A glutamine set among leucine, isoleucine and phenylalanine side chains marks this helical site on a bacterial flagellar basal-body/hook protein C-terminal domain-containing protein. The binder is a 69-residue miniprotein that lays two helices against it. Every structure and outcome described here is computed, not measured.

Target sequence: MSEAINTALSALRATLRKQDVTADNIANANTHDFKKSKASFEETSPAGVKVTISRVETPGTPLPTDEVIGEGHEMSNVSMEEELVDLITTQHAFAANIKTIQTEDEMQGTLLDIIA

Starting binder: MSKEDKEYLFQIIMGMFLSMEVMMKIFEKMRKRGGDDEEIAETMEKVSKVVMKQFEKHVREFERRRRRR

Folding the sequences together gives this model.
């Protein structure tokens, strides 16, 4: 009966974890040598969402570092534009899951009206 | 206000709370890593512009739906 609600709650939690990853990436967009993380969603069986967090190793823009022993330093590989798009996309997914919960609660006839 | 209007408004409000939480997280993460005030302000301005544009878009759509019912 509440499998749809449980799935939506799982997706909401995954969305919050993705937003934390996005926040970390944005906060470090100007941190030299920073490598961004990516949250990937997978459906789980029988229902729900699993979040896998991985680091993206794409090189950032090199900095002039001729005087540094060893390796040159890089700018972060964070694209502010991409992170901001991810922010919006994640907010849309959040809203869709809220709508699912509202719809399922109404079908069960036990909804407290929290909007009005 | 119709049931659909209340649900849409609630979705807008919840999205706003999520956006505020993300902005607070960004601010705190930048403070913890030692970002200077200028960098923090520039970042928060960029994020807030995106959030506000999205909010305004949803408000316009809400108003449009109410007029067309």
């Amino acid at each position: 009966m509440s499998e749809a609600i449980n799935t939506a709650l799982s997706a909401l939690r995954a969305t919050l974890r993705k937003q934390d990853v996005t926040a970390d990436n944005i906060a470090n967009a100007n941190t030299h040598d920073f490598k961004k993380s990516k949250a990937s969603f997978e459906e789980t069986s029988p229902a729900g969402v699993k979040v896998t967090i991985s680091r993206v190793e794409t090189p950032g823009t090199p900095l002039p570092t001729d005087e540094v022993i060893g390796e040159g330093h890089e700018m972060s590989n964070v694209s502010m534009e991409e992170e901001l798009v991810d922010l919006i996309t994640t907010q849309h997914a959040f809203a869709a899951n809220i709508k699912t919960i509202q719809t399922e609660d109404e079908m069960q006839g036990t909804l407290l009206d929290i909007i009005a | 206000m119709s049931k659909e209007d209340k649900e849409y408004l609630f979705q807008i409000i919840m999205g706003m709370f999520l956006s505020m939480e993300v902005m607070m997280k960004i601010f705190e993460k930048m403070r913890k890593r030692g970002g200077d005030d200028e960098e923090i302000a520039e970042t928060m301005e960029k994020v807030s512009k995106v959030v506000m544009k999205q909010f305004e878009k949803h408000v316009r759509e809400f108003e449009r739906r109410r007029r067309r019912r």

That glutamine is the target's Gln91. Mutated residues always belong to the binder, and the residues they touch belong to the target. Each mutant is built on, and compared with, the best design so far.

The first mutant has asparagine in place of Glu7, which rests against Gln102, and tyrosine in place of Met30, which lies on Ala27. It scores far below the starting design. No reliable bound structure emerges, and neither mutation can be blamed alone.

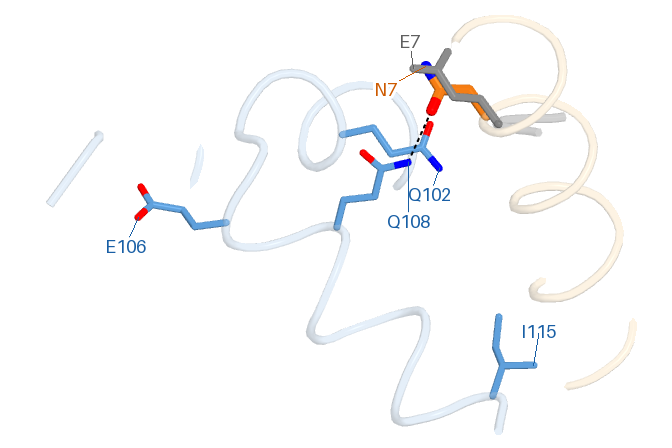
Asparagine (orange) in place of Glu7 (gray), with the target's Gln102, Glu106, Gln108 and Ile115 in blue. Throughout, dashed lines are the polar contacts of just the one model drawn; only those that persist from model to model count as bonds in the text.

Next come glutamate in place of Lys25, which forms a salt bridge with Asp20, and tyrosine in place of Arg33, which hydrogen-bonds to Asn28, Thr31 and the Ala27 backbone. The calculation strongly disfavors the pair. The binder's placement becomes uncertain; repulsion between the new glutamate and Asp20 may contribute.

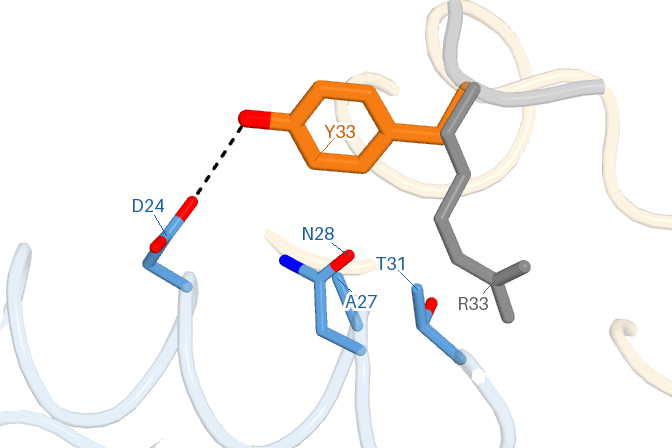
Tyrosine in place of Arg33, near the target's Asp24, Ala27, Asn28 and Thr31.

Serine in place of Glu28 alters a residue with no lasting target contact. The mutant scores about level and is not kept. Serine also stays clear of the target, which probably explains the indifference.

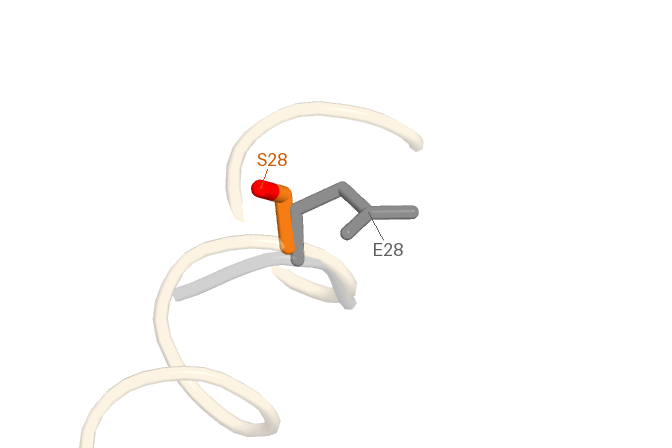
Serine in place of Glu28, with no target residue close enough to draw.

Another mutant combines asparagine in place of Lys6, which grazes Ile115, with leucine in place of Ile26, which nestles against the target's Ala23, Ile26 and Ala27. Together they are predicted to diminish binding sharply. No dependable structure results. Leucine branches differently and might fit this patch poorly, but its effect is not isolated.

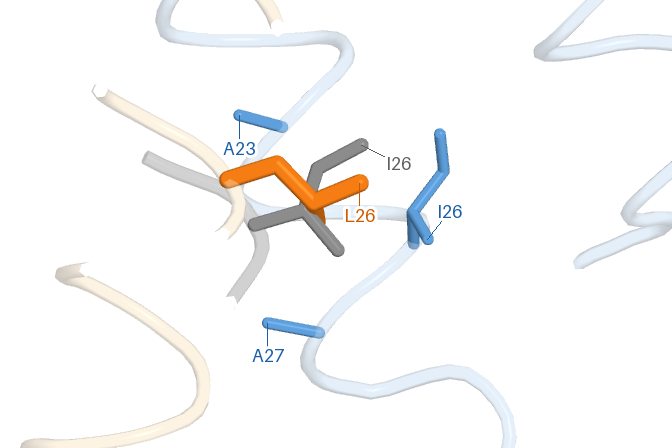
Leucine in place of the binder's Ile26, facing the target's Ala23, Ile26 and Ala27.

Leucine in place of Val47, on the second helix, enlarges a side chain that meets the target's Ile26. This is predicted to destabilize the complex. Leucine only brushes Ile26 and Leu84, and the binder's Leu18 loses contact with Gln91, suggesting that the extra bulk shifts the fit.

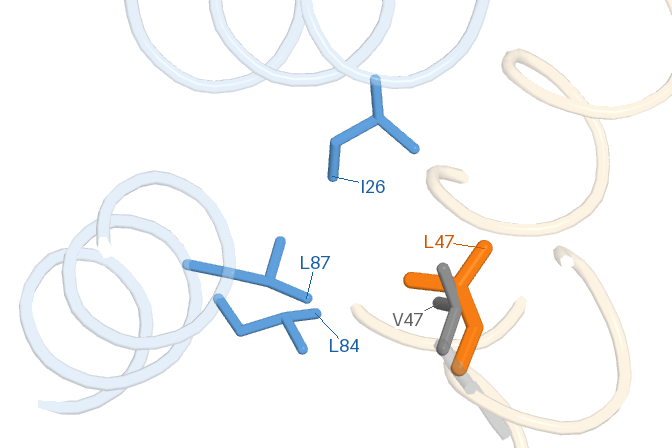
Leucine in place of Val47, near the target's Ile26, Leu84 and Leu87.

Isoleucine in place of Val47, again opposite Ile26, is paired with threonine in place of Glu7, beside Gln102. The mutant scores far below the starting design. Threonine retains the Gln102 contact, but isoleucine merely skims Ile26, Leu84 and Leu87, and the binder's Leu18 again leaves Gln91. The resemblance to leucine casts suspicion on position 47, without clearing threonine.

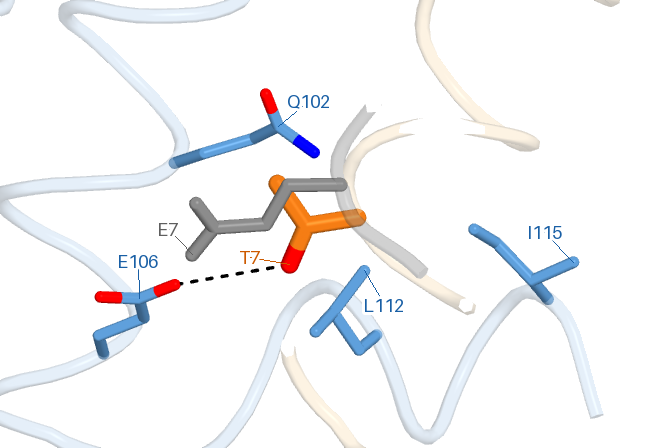
Threonine in place of Glu7, near the target's Gln102, Glu106, Leu112 and Ile115.

Tyrosine in place of Glu39 changes a residue hydrogen-bonded to Asn30, in a target loop. The calculation disfavors it. The ring leans on Asn30 without that bond, while the binder's Leu18 loses its contact with Gln19. Perhaps the ring is too bulky for this edge.

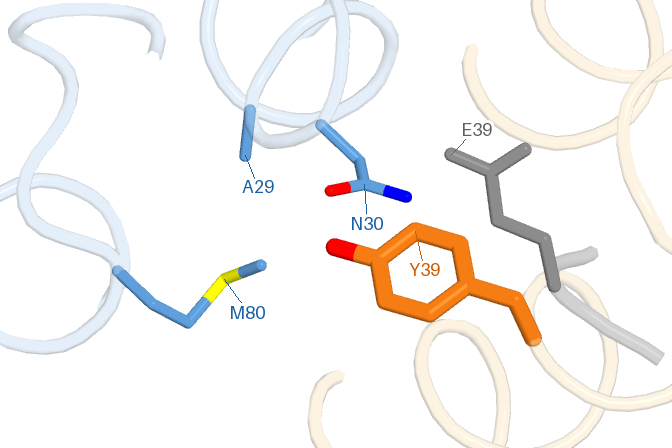
Tyrosine in place of Glu39, near the target's Ala29, Asn30 and Met80.

The next mutant carries aspartate in place of Ser19, which hydrogen-bonds to Gln91, and phenylalanine in place of Val51, which scarcely reaches Leu87 and Gln91. It is predicted to boost binding and becomes the best design so far. Aspartate preserves the hydrogen bond and phenylalanine settles against Leu87, although the binder's Leu18 no longer rests on Gln91. Fuller hydrophobic packing and a charged acceptor for the glutamine amide could both help; their shares are unknown.

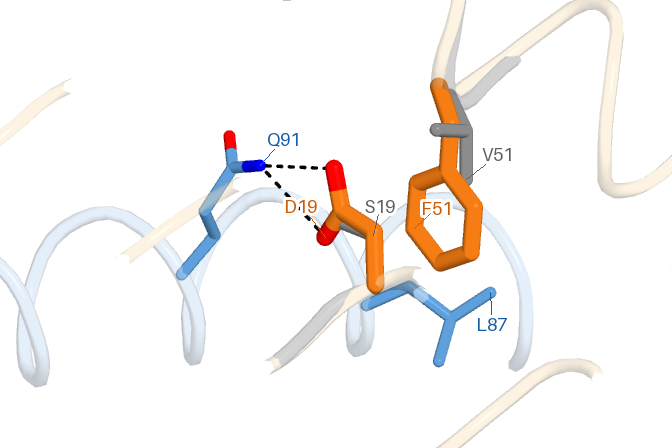
Phenylalanine in place of Val51 and aspartate in place of Ser19, with the target's Leu87 and Gln91.

Isoleucine in place of Gly15 adds a side chain where the binder hardly meets Gln91 and Phe94. The mutant scores above the best design so far and replaces it. Isoleucine presses against Gln91 and Ala95, probably filling space that glycine leaves empty. Replacing glycine may also steady the helix.

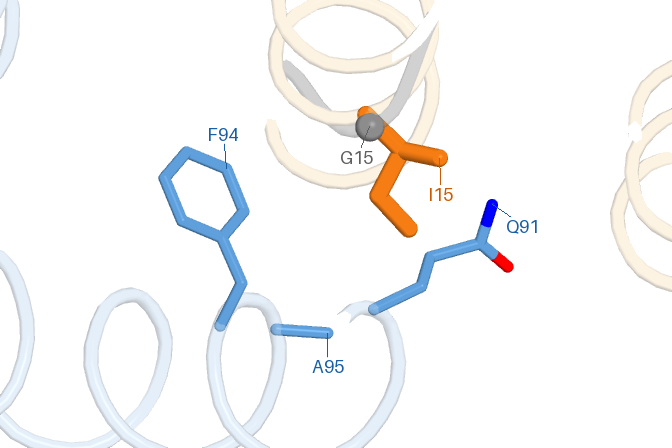
Isoleucine in place of Gly15, facing the target's Gln91, Phe94 and Ala95.

Arginine in place of Lys46 lengthens a residue in faint contact with Met80 and Leu84. Predicted binding is essentially unchanged, and lysine stays. Arginine lies against Met80 and forms a salt bridge with Glu81, while the binder's Arg33 gains one with Asp24. Such ion pairs may yield little because water competes for the charges.

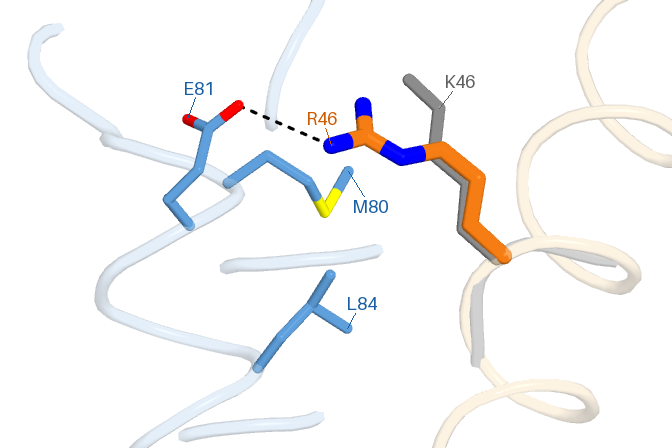
Arginine in place of Lys46, near the target's Met80, Glu81 and Leu84.

Arginine in place of Lys6, now without a steady partner, accompanies phenylalanine in place of Lys29, which lies over Asp24 and Ala27 and forms a salt bridge with Asp24. This combination is predicted to destabilize the complex severely. No trustworthy placement is found. Losing the positive charge beside Asp24 is a plausible cause, though it is not tested alone.

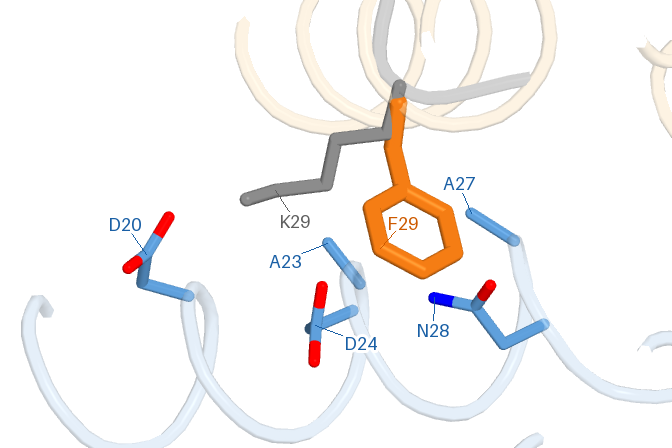
Phenylalanine in place of Lys29, laid onto the earlier design's pose near the target's Asp20, Ala23, Asp24, Ala27 and Asn28.

A further mutant has isoleucine in place of Gln11, which hydrogen-bonds to Gln102, and histidine in place of Glu21, which has no stable contact. The calculation favors it, and both mutations are carried forward. Isoleucine fits among Ala95, Ile98, Lys99 and Gln102, histidine hydrogen-bonds to Asp20, and the binder's Glu39 loses some packing against Asn30. The gain could come from burying nonpolar surface, from exchanging an acid for a hydrogen-bond partner near Asp20, or from both.

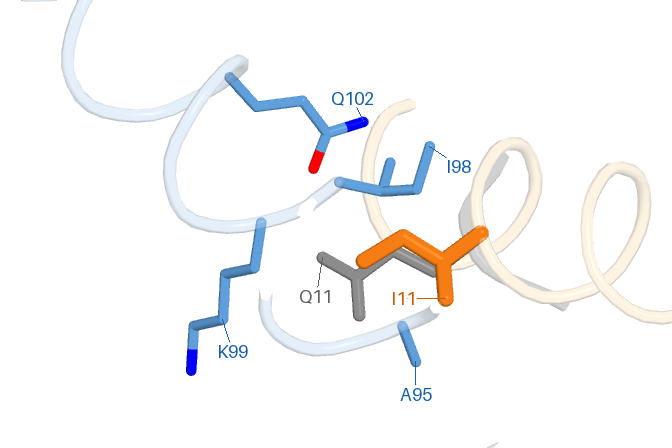
Isoleucine in place of Gln11, among the target's Ala95, Ile98, Lys99 and Gln102.

Lysine in place of Arg33 keeps the charge of a residue hydrogen-bonded to Thr31 and the Ala27 backbone. The calculation shows no real preference, so arginine remains. Lysine rests on Asn28 without those bonds, which suggests that they are dispensable.

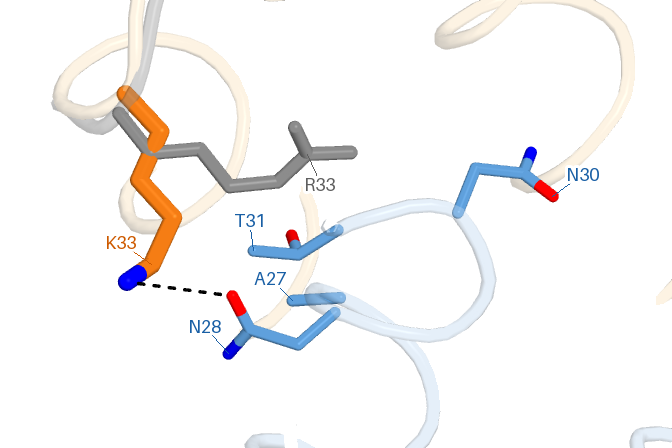
Lysine in place of Arg33, near the target's Ala27, Asn28, Asn30 and Thr31.

With histidine in place of Gln54, which touches Ile88 and hydrogen-bonds to His92, the mutant scores about even and is set aside. The Ile88 contact survives and the hydrogen bond does not, so the bond appears to contribute little.

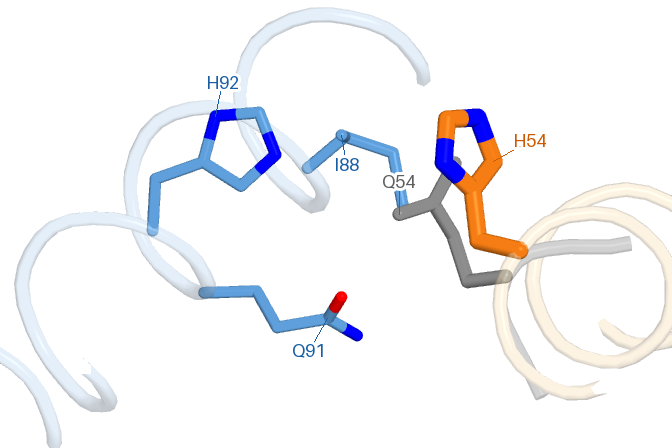
Histidine in place of Gln54, near the target's Ile88, Gln91 and His92.

Glutamine in place of Ile15, which covers Gln91 and Ala95, comes with histidine in place of Val22, which meets Gln19. The two are predicted to diminish binding. Both retain those contacts and hydrogen-bond to the target backbone, at Gln91 and Gln19 respectively, and histidine also reaches Thr22 and Leu87. Elsewhere, the binder's Lys29 gains a salt bridge with Asp20, but its His21 loses the bond to Asp20, and its Ile26 and Lys29 part from Ala27. The new bonds may not repay the cost of burying polar groups and disturbing the packing.

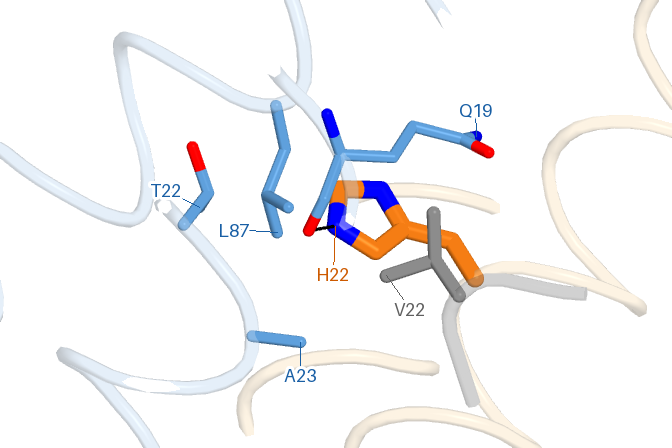
Histidine in place of Val22, near the target's Gln19, Thr22, Ala23 and Leu87.

Arginine in place of Lys46 returns on the updated design, where lysine just grazes Met80. Again predicted binding holds steady, and lysine is retained. Arginine makes closer contact with Met80, apparently to little effect.

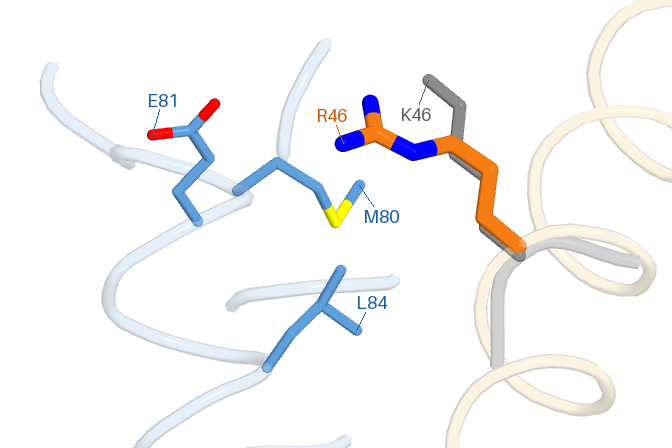
Arginine in place of Lys46, beside the target's Met80, Glu81 and Leu84.

Leucine in place of Glu39, the hydrogen-bond partner of Asn30, is joined by histidine in place of Gln54, which contacts Ile88 and His92. The mutant scores on a par with the best design so far and is not adopted. Leucine rests on Asn30 and histidine on Ile88, with both hydrogen bonds gone. Tyrosine's earlier penalty at position 39 therefore seems more a matter of size or shape than of the lost bond.

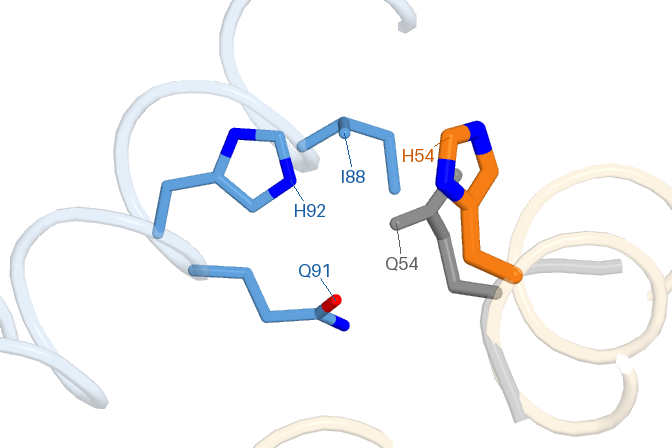
Histidine in place of Gln54, facing the target's Ile88, Gln91 and His92.

Aspartate in place of Glu7 shortens a residue that touches Gln102, shares a backbone hydrogen bond with it and sits near the like-charged Glu106. Histidine in place of Gln54, by Ile88 and His92, accompanies it. The pair is neither favored nor disfavored, and is not kept. Aspartate reproduces glutamate's contacts, and histidine holds only Ile88. Added contacts from the binder's Arg33 to Asn28 and Phe51 to Ile88 bring no evident benefit.

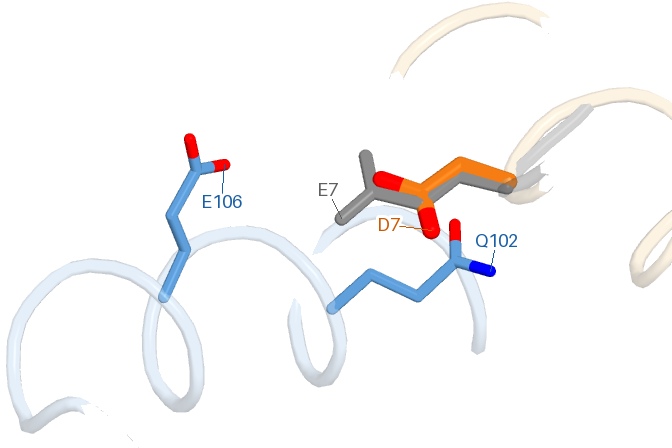
Aspartate in place of Glu7, near the target's Gln102 and Glu106.

Aspartate in place of Val47 puts a charge where valine meets the target's Ile26. The calculation heavily disfavors it. No credible complex emerges, probably because a carboxylate is costly to bury among hydrophobic side chains.

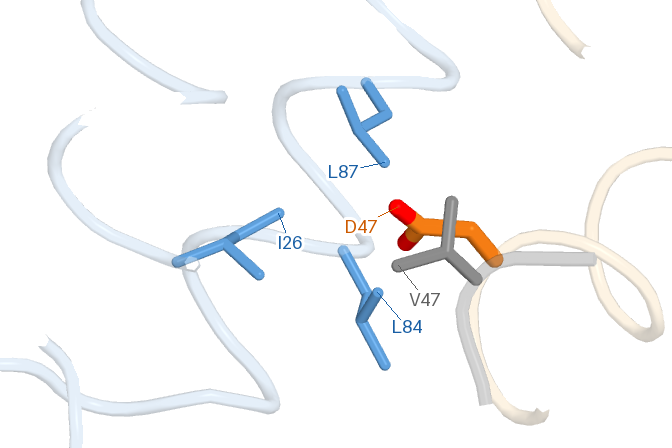
Aspartate in place of Val47, laid onto the earlier design's pose near the target's Ile26, Leu84 and Leu87.

The best design overall carries Ile11, Ile15, Asp19, His21 and Phe51. It scores far above the starting design, and its interface is predicted with confidence.

Final binder: MSKEDKEYLFIIIMIMFLDMHVMMKIFEKMRKRGGDDEEIAETMEKVSKVFMKQFEKHVREFERRRRRR

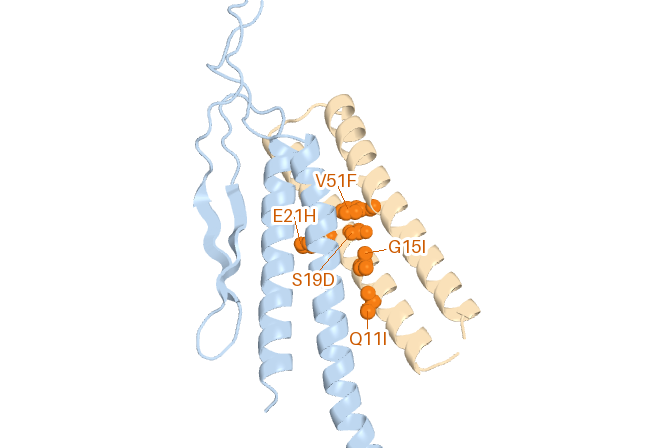
The final complex, with the target pale blue, the binder pale orange and the side chains that differ from the start as orange spheres.

The predictions favor a well-filled nonpolar face with selected polar partners. The clearest single gain is the binder's Ile15 against Gln91 and Ala95. Ile11 by Ile98 and Phe51 on Leu87 extend that face, while Asp19 and His21 offer hydrogen bonds to Gln91 and Asp20, though these are supported only in paired mutations. The binder's Phe10, Met14, Leu18, Val22, Ile26 and Val50 supply further packing, and its Lys29 complements Asp24. Position 47 appears to need a small hydrophobic side chain, with valine the best tried.

The calculations argue against extra bulk or an acid at binder position 47, tyrosine at 39, and polar residues at 15 and 22 together. Mutants that replace Lys25, Ile26, Lys29 or Met30 also fare badly, although each carries a second mutation. Conservative changes at 33, 46 and 54 make little predicted difference, even when they add a salt bridge or remove a hydrogen bond.